# Substitutions in a nanobody against a Chitinophaga NlpE domain protein

The target is an NlpE N-terminal domain-containing protein from Chitinophaga.

Target sequence: MHMKPFSLLLIAGAALAVSCQQSGTTTDHTSDSTLTQGDTATTASTSPLATGLQCFTQVVGKDTAFLHLEAANDSISGQLEYHRYEKDSNKGDIKGSLQGNIITVQYHFMSEGMMSTRQEVFKLDGERLYAGLPASFDEQGAPVFEKDPANIKFDTTPFVKVPCP

Starting nanobody, numbered sequentially along the chain: QVQLVESGGGMVQPGGSLRLSCAASGFTISEEEMSWVRRAPGKGPEWVSTINPYDGEASYAESVEGRFTISRDNAKNTLYLQMNSLKPEDTALYYCAKFWLLGAPNPLKYWGQGTQVTVSS

Here is the predicted structure of the unmutated complex.
């Protein structure tokens, strides 16, 4: 077994794979984006995700994934990219919702010149997201998840929050 | 070239045990998230178990939890599935795979034929 370690291929995702929000890169953001309305006990939306763009990366061996996520209340939108070693990458848009700490989205992506769609599920836990494990697969190989989120098993390799490029 | 060769299947009575093996070549299994998937007669593929290289944790489908154990021998580059307390419902063709290939658009590109497990009632 002589495949040399290429684990040295640190995350190509020094998080620069996405040419997205470049506003205010070196600009000192006036830090008053902390309008902590309701510093007293508020029972309004306790969304565990801040509004605005958030970015996450996952690394498993030589495979990486990048997730750009925008939350507006319970609505989720963004982009998801998988870079698989020695395989074509896929990337595309996600759209879905957050309920409790579970994010459920439809992922629309281009693969081999064809648009594909599949469900993706994530569990939010602090600064980390964990991908849901499918219970089965349909005839096209798309994941099929347990209907009750309490029965969904989750991967233990985290998507870790990182600065957005 | 990535190859995965499953073995160790056979016929067994209910309550019996089997250990499946999956010999890997062309990549290092300790660096990958590896899974077992099974296909029972008349059903589509069902995820069985995954072992995570990040922390060595294993996950199991509810139907096999407590009865099956996934493991690996890094020196032999081999993945295992120890199956205890087998039931007729465990009858299936068993495959090992890299986890992300389970979600690929065409998962039927698996290279092996799998290994048949039959639990006769």
């Amino acid at each position: 077994m002589h495949m040399k370690p290429f684990s040295l291929l640190l995350i190509a995702g020094a998080a620069l794979a996405v040419s997205c929000q470049q506003s205010g890169t070196t600009t000192d953001h006036t830090s008053d984006s902390t309008l902590t309305q309701g510093d007293t006990a508020t029972t309004a939306s306790t969304s565990p995700l801040a509004t605005g763009l958030q970015c996450f990366t996952q690394v498993v061996g030589k495979d990486t994934a990048f997730l750009h996520l925008e939350a507006a209340n319970d609505s989720i939108s963004g982009q998801l990219e998988y870079h698989r070693y020695e395989k074509d990458s896929n990337k595309g848009d996600i759209k879905g919702s957050l309920q409790g700490n579970i994010i459920t989205v439809q992922y629309h992506f281009m693969s081999e010149g064809m648009m594909s769609t599949r469900q993706e599920v994530f569990k939010l836990d602090g600064e980390r997201l964990y991908a849901g494990l499918p219970a089965s697969f349909d005839e096209q190989g798309a994941p099929v998840f347990e209907k009750d989120p309490a029965n969904i098993k989750f991967d233990t390799t985290p998507f870790v929050k990182v600065p957005c490029p | 070239q990535v190859q995965l060769v499953e073995s160790g299947g056979g016929m067994v009575q209910p309550g019996g045990s089997l250990r499946l093996s999956c010999a890997a070549s062309g990549f290092t299994i300790s660096e990958e998230e590896m899974s077992w998937v099974r296909r029972a007669p008349g059903k589509g593929p069902e995820w069985v178990s995954t072992i995570n290289p990040y922390d060595g944790e294993a996950s199991y489908a509810e139907s096999v939890e407590g009865r099956f154990t996934i493991s690996r021998d890094n020196a032999k580059n081999t993945l295992y599935l120890q199956m205890n307390s087998l039931k007729p419902e465990d009858t299936a063709l068993y495959y090992c795979a890299k986890f992300w290939l389970l979600g690929a658009p065409n998962p039927l590109k698996y290279w092996g034929q799998g290994t048949q497990v039959t639990v006769s009632s």

Every structure and every effect on binding described here is a computed prediction, not a measurement.

## The CDR loops along the target's strands and loops

What do G103D and P105H do in CDR3? The candidate ranks worse than the starting design, which remains the reference. The pose shifts, and His105 gains packing and hydrogen bonds at target Met114 and Ser116. However, the backbone hydrogen bond from Gly103 to target Arg118 disappears, and Asp103 only brushes that arginine despite its opposite charge.

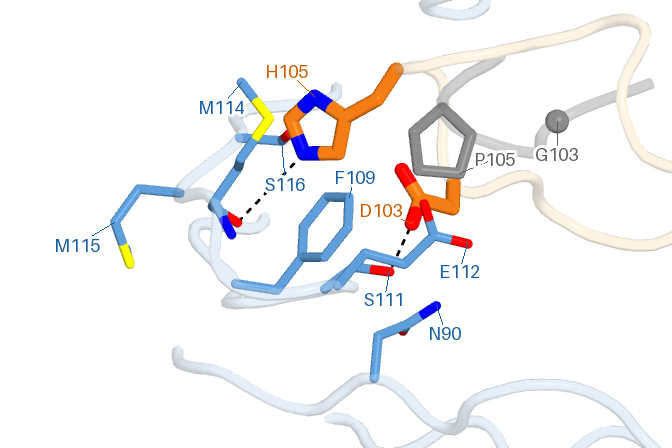
P105H and G103D near target Phe109, Met114 and Ser116, with old side chains gray, new ones orange and target residues blue. Only one of the repeated predictions is pictured each time, with dashes for its possible hydrogen bonds; the text counts only contacts that most of the models share.

How does G26W in CDR1 fare with Y54M and D55L in CDR2? It comes out far behind in the prediction. In the reference, Gly26 has no lasting contact, Tyr54 lies against target Thr157 and Pro158, and Asp55 hydrogen-bonds to target Thr156. A leucine side chain cannot make that bond, which may contribute, but the candidate has no reliable pose to inspect.

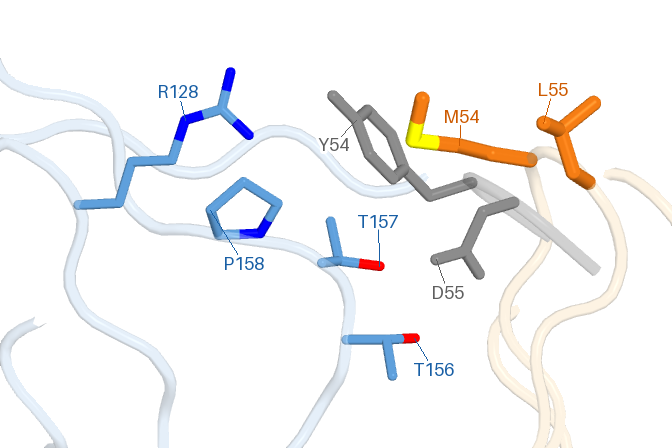
Y54M and D55L beside target Thr156, Thr157 and Pro158.

What about E32R in CDR1 with P105Q in CDR3? The pair is predicted to be very damaging. Glu32 sits near the like charge of target Asp63, so arginine looks attractive on paper, while Pro105 only grazes the target. Yet no dependable pose emerges, and the original contacts do not explain why.

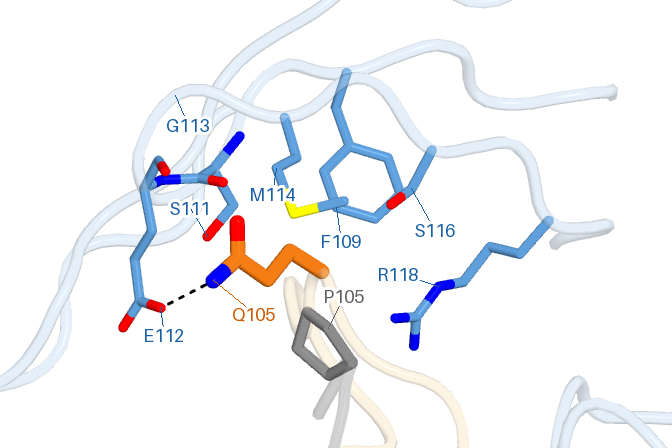
P105Q near target Phe109, Ser111 and Arg118.

## CDR3 around target Tyr82, Arg84 and Arg118

What happens with W100N, L101F and A104P? The set is predicted to be tolerated, ranking about level, and is not kept. Trp100 hydrogen-bonds to target Asp63 and rests on Arg84 and Lys87, whereas the smaller Asn100 hardly reaches Arg84. In the shifted pose, Pro104 meets target Phe109 and Arg118, Gly103 loses its bond to Arg118, and position 101 still lacks a steady partner. Gains and losses may roughly cancel.

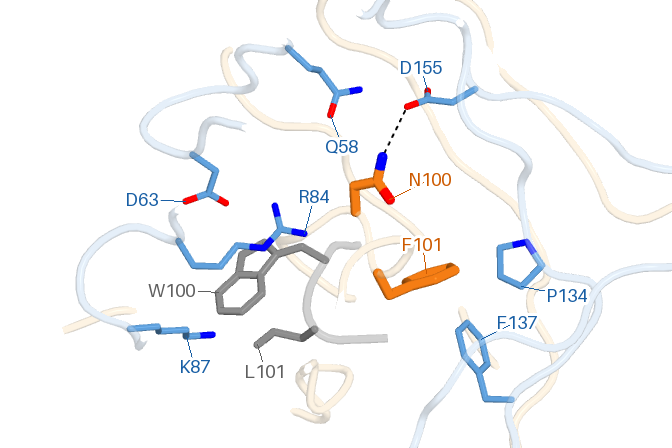
W100N and L101F with target Asp63, Arg84 and Lys87.

How do L102G and G103A compare with the starting design? They rank better and become the reference. Leu102 gives up its packing against target Phe137, and position 103 its bond to target Arg118; both new residues touch the target only lightly. As the pose shifts, binder Phe99 reaches Phe137, Trp100 hydrogen-bonds to target Gln58, and binder Ser59 to the backbone of target Phe154. Less bulk in this stretch may let its neighbours settle, although neither substitution is tested alone.

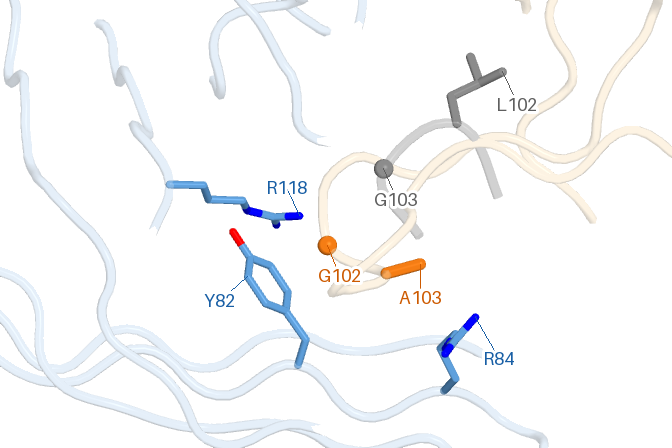
L102G and G103A near target Tyr82, Arg84 and Arg118, with the old binder laid onto the new pose.

What comes of adding Y54N, W100F and L101F? The ranking scarcely moves, and the reference stays. Where Tyr54 skims target Gly61, Asn54 hydrogen-bonds to target Thr157 and the backbones of Val59 and Gly61. Phe100 retains only target Arg84 from tryptophan's broad footprint, and Phe101 loses leucine's backbone bond to target Arg118. The CDR2 gains plausibly offset the CDR3 losses in this altered pose.

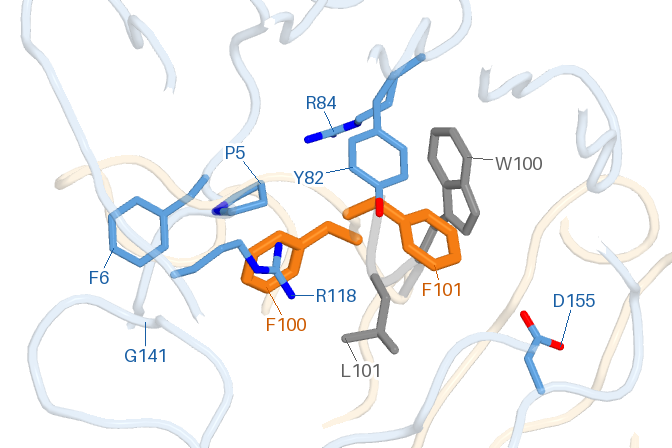
W100F and L101F with target Tyr82, Arg84 and Arg118.

Where do N52S and S59Y in CDR2 land when joined by W100M? They rank far worse. Ser52 preserves the hydrogen bond to target Thr156, but Tyr59 trades the bond to target Phe154 for packing on Thr156. Met100, lacking the flat indole and its hydrogen-bond donor, holds only target Arg84. The pose also moves, breaking the salt bridge between framework Glu62 and target Lys153.

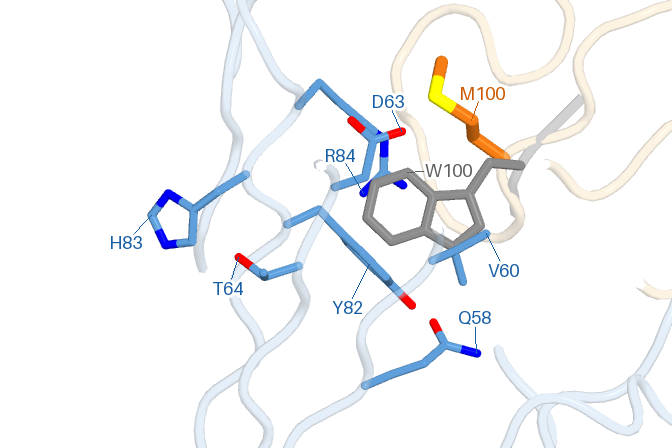
W100M among target Gln58, Val60, Tyr82 and Arg84.

What is the effect of Y54D, W100F and G102L? They are predicted to destabilize the complex greatly, leaving no convincing pose. Phenylalanine cannot reproduce the bond from Trp100 to target Gln58, and Leu102 restores bulk where glycine lies near target Tyr82 and Arg118. Since W100F also appears in a tolerated set, that bulk or the new charge near target Gly61 may contribute.

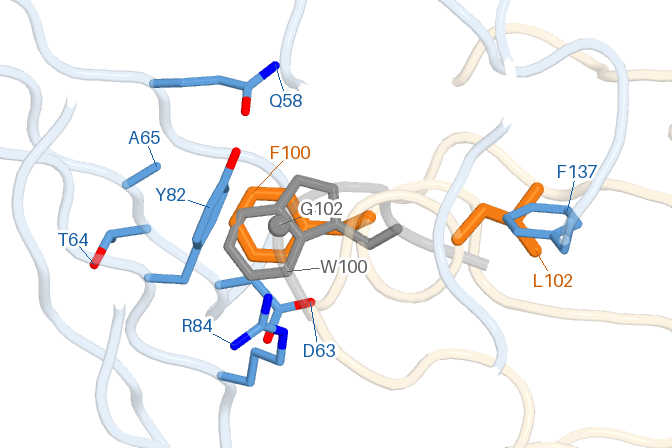
W100F and G102L near target Gln58, Tyr82 and Phe137.

How does the prediction treat Y54I, F99Y and N106F? It puts them far behind. In the reference, Phe99 lies against the nonpolar target residues Leu133, Pro134 and Phe137, while Tyr54 and Asn106 make only glancing contacts. An added hydroxyl may suit that patch poorly, but without a trustworthy pose the cause stays open.

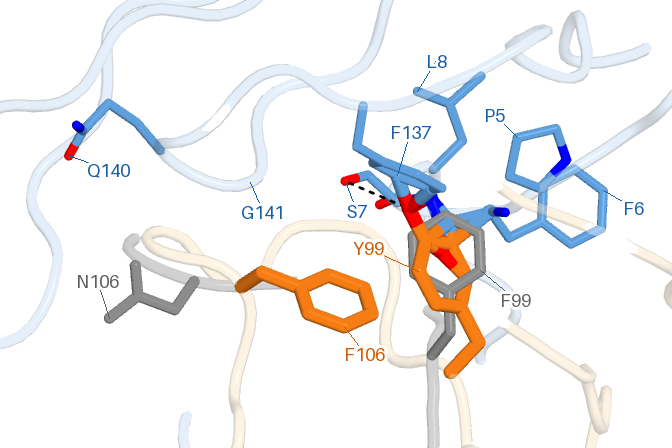
F99Y and N106F with target Phe137, Gln140 and Gly141.

And Y54A and A58V in CDR2, together with A103H? This candidate ranks far worse. Neither new CDR2 residue engages the target steadily. His103 packs against and hydrogen-bonds to target Tyr82, which is more than alanine does, but the binder moves and loses its bonds to target Gln58, Arg118 and Phe154. The larger side chain may make its contact at its neighbours' expense.

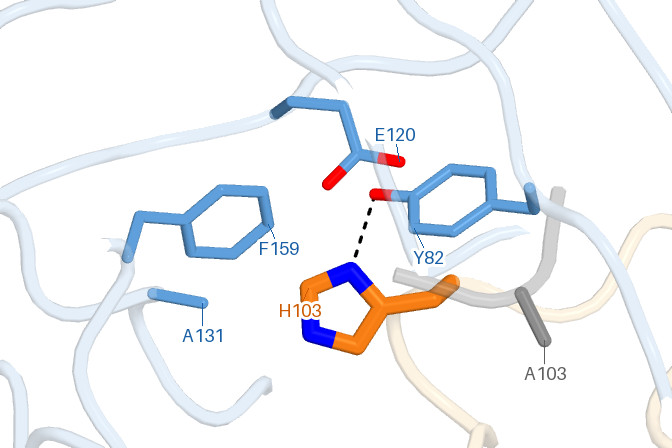
A103H beside target Tyr82 and Glu120, with the old binder laid onto the new pose.

## CDR2 and the charged rim of the interface

What follows from N52Q and E57A in CDR2, with K109D in CDR3? The combination is predicted to be advantageous and becomes the reference. Binder Lys109 faces the like charge of target Arg84, whereas Asp109 forms salt bridges with target Arg84 and Lys87. The longer Gln52 hydrogen-bonds to target Asp155 and Thr157 instead of Thr156, and Ala57 largely gives up glutamate's packing on Thr156. Bonds to target Gln58 and Phe154 are lost. Better charge matching is a plausible reason for the gain, but it is not isolated.

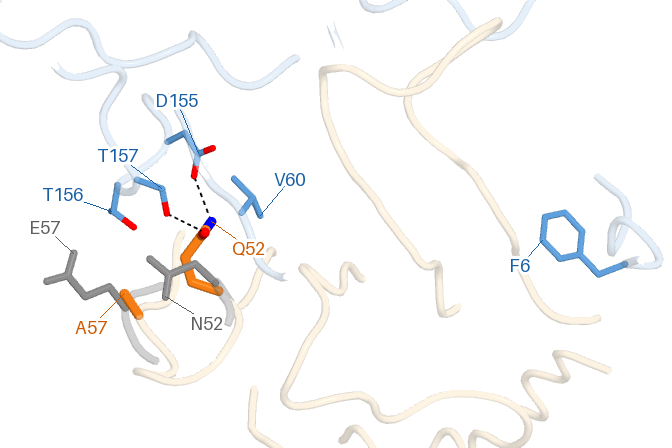
N52Q and E57A beside target Asp155, Thr156 and Thr157.

How do E31D, Q52N and A104P affect this reference? They come out behind in the prediction. In CDR1, the shorter Asp31 loses glutamate's salt bridge to target Lys62. Asn52 bonds to target Thr156 and Thr157, and Pro104 keeps alanine's backbone bond to target Arg84 while adding packing on target Tyr82 and Phe109. The accompanying shift takes binder Phe99 off target Leu133 and Pro134.

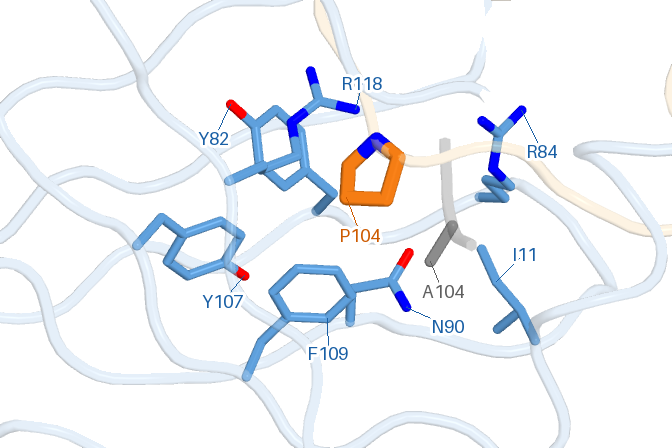
A104P among target Tyr82, Arg84, Asn90 and Phe109.

What if Q52N and A104P come with L101F instead? The candidate ranks worse than the reference. Asn52 again bonds to both target threonines, and Pro104 spreads over target Tyr82, Asn90, Tyr107 and Phe109. Phe101 contacts target Leu133 and Pro134 but lacks leucine's backbone bond to target Arg118, and Phe99 again leaves Leu133 and Pro134. More packing by proline is evidently not enough here.

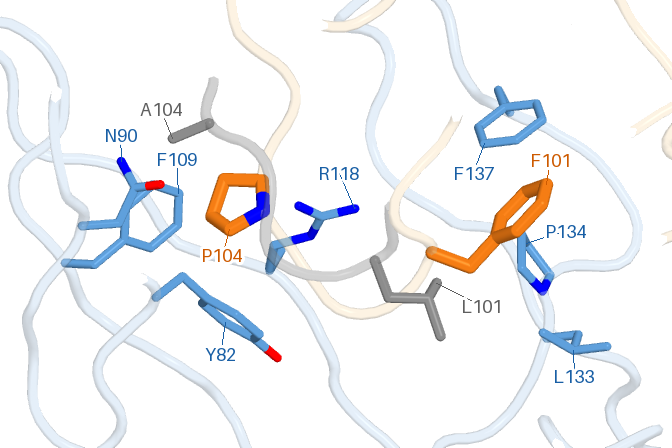
A104P and L101F with target Tyr82, Phe109, Leu133 and Pro134.

## CDR1 beside target Lys62 and Asp63

What do E31D and E32F do alongside L101F? They are predicted to be severely damaging, and the binder cannot be placed with confidence. E32F removes a like charge near target Asp63 but puts a large nonpolar ring in a charged neighbourhood. E31D also shortens the side chain that pairs with target Lys62. Any of the three could contribute.

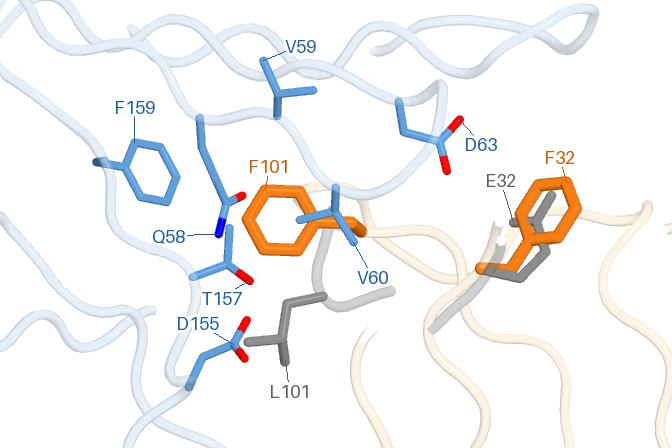
L101F and E32F near target Val60, Asp63 and Asp155, with the candidate laid onto the earlier design's pose.

Does the picture change when E32F and L101F are joined by Y54N? This too ranks far worse, with no credible pose. Glu31 is intact here, so its replacement cannot explain both results. Y54N and L101F are tolerated together in an earlier background, which casts suspicion on E32F without proving it responsible.

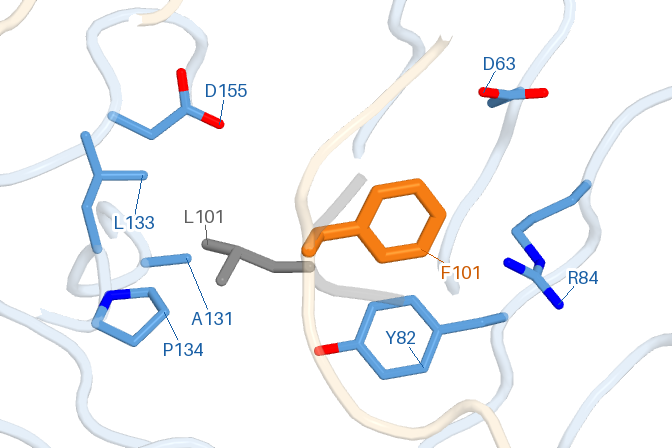
L101F near target Ala131, Leu133 and Pro134.

## CDR2 at target Gly61 and Thr157, and the middle of CDR3

Where do Q52N, Y54N and A104P place? They come out ahead in the prediction and are carried forward. Asn52 keeps a bond to target Thr157, and Asn54 replaces tyrosine's faint contact with hydrogen bonds to the backbones of target Val59 and Gly61. Pro104 nestles against target Tyr82, Asn90, Phe109 and Arg118, and in the shifted pose the Gly102 backbone bonds to Tyr82.

Binder Phe99 leaves target Leu133 and Pro134 here as well, so that loss alone does not account for the earlier setbacks. Because Q52N and A104P rank worse with other partners, the small amide at 54 probably helps in this setting.

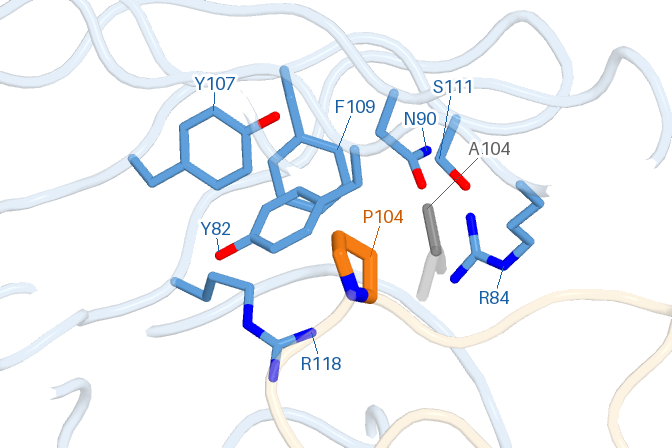
A104P against target Tyr82, Asn90, Phe109 and Arg118.

What results from N52D with D109S? The pair is predicted to destabilize the complex sharply, and no reliable pose is found. Asn52 bonds to target Thr157, and aspartate would bring a negative charge near target Asp155. In this reference, Asp109 no longer makes its salt bridges and merely brushes target Met3, so repulsion at 52 is the more visible explanation, though unproven.

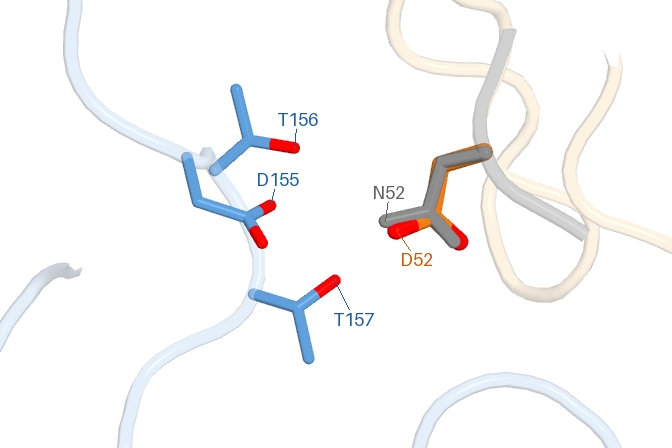
N52D near target Asp155, Thr156 and Thr157, with the candidate laid onto the earlier design's pose.

How do N52V, N54S and L101Y fare? They rank far worse, and the pose is uncertain. Valine cannot make the side-chain bond to target Thr157, and serine may be too short to bridge target Val59 and Gly61. Tyrosine adds bulk and a hydroxyl where Leu101 fits against target Leu133, Pro134 and Phe137. These possible costs cannot be separated.

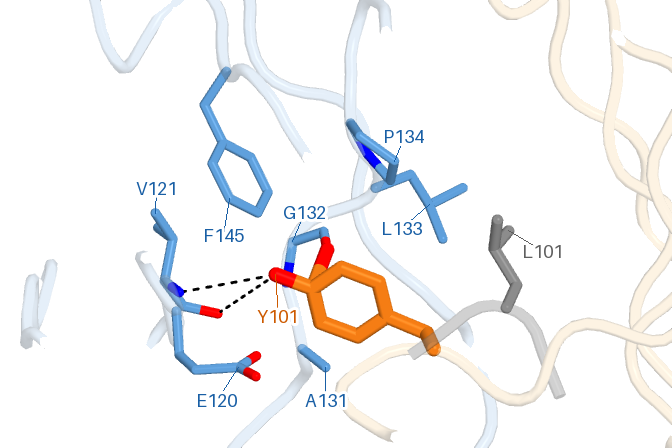
L101Y near target Ala131, Leu133 and Pro134.

## The whole interface

The best design is the reference produced by Q52N, Y54N and A104P. It ranks far better than the start and has a confidently predicted interface. It carries Y54N, E57A, L102G, G103A, A104P and K109D, with position 52 back at asparagine.

Final nanobody: QVQLVESGGGMVQPGGSLRLSCAASGFTISEEEMSWVRRAPGKGPEWVSTINPNDGAASYAESVEGRFTISRDNAKNTLYLQMNSLKPEDTALYYCAKFWLGAPPNPLDYWGQGTQVTVSS

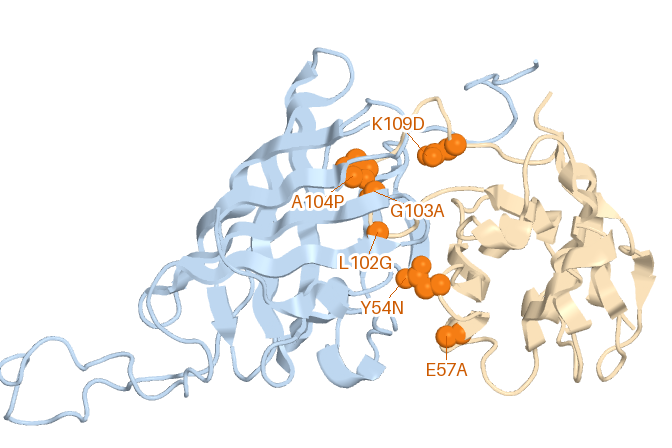
The whole final complex, with the target pale blue, the binder pale orange and side chains that differ from the start as orange spheres.

What does this target want from a binder? The predictions favor a framework footing present in both the starting and final designs: binder Pro45 and Trp47 pair through their backbones with target Phe137 and Ala135, and binder Glu65 forms a salt bridge with target Lys153. In CDR2 they favor neutral amides, with Asn52 reaching target Thr157 and Asn54 the target backbone at Val59 and Gly61.

In CDR3, the favored design sets nonpolar Phe99 and Leu101 around target Phe137 and spreads Trp100 across target Val60, Tyr82 and Arg84. Small Gly102 and Ala103 follow, then Pro104 against target Tyr82 and Phe109. Aspartate at binder position 109 removes a positive charge near target Arg84, although its salt bridges do not persist.

The predictions disfavor sets with larger residues at binder positions 102 or 103, aspartate or valine at 52, or a replacement for Glu32, despite its apparent charge mismatch. No set that replaces Trp100 or puts an aromatic ring at 101 comes out ahead. Because substitutions always arrive together, these preferences apply most securely to the combinations tried.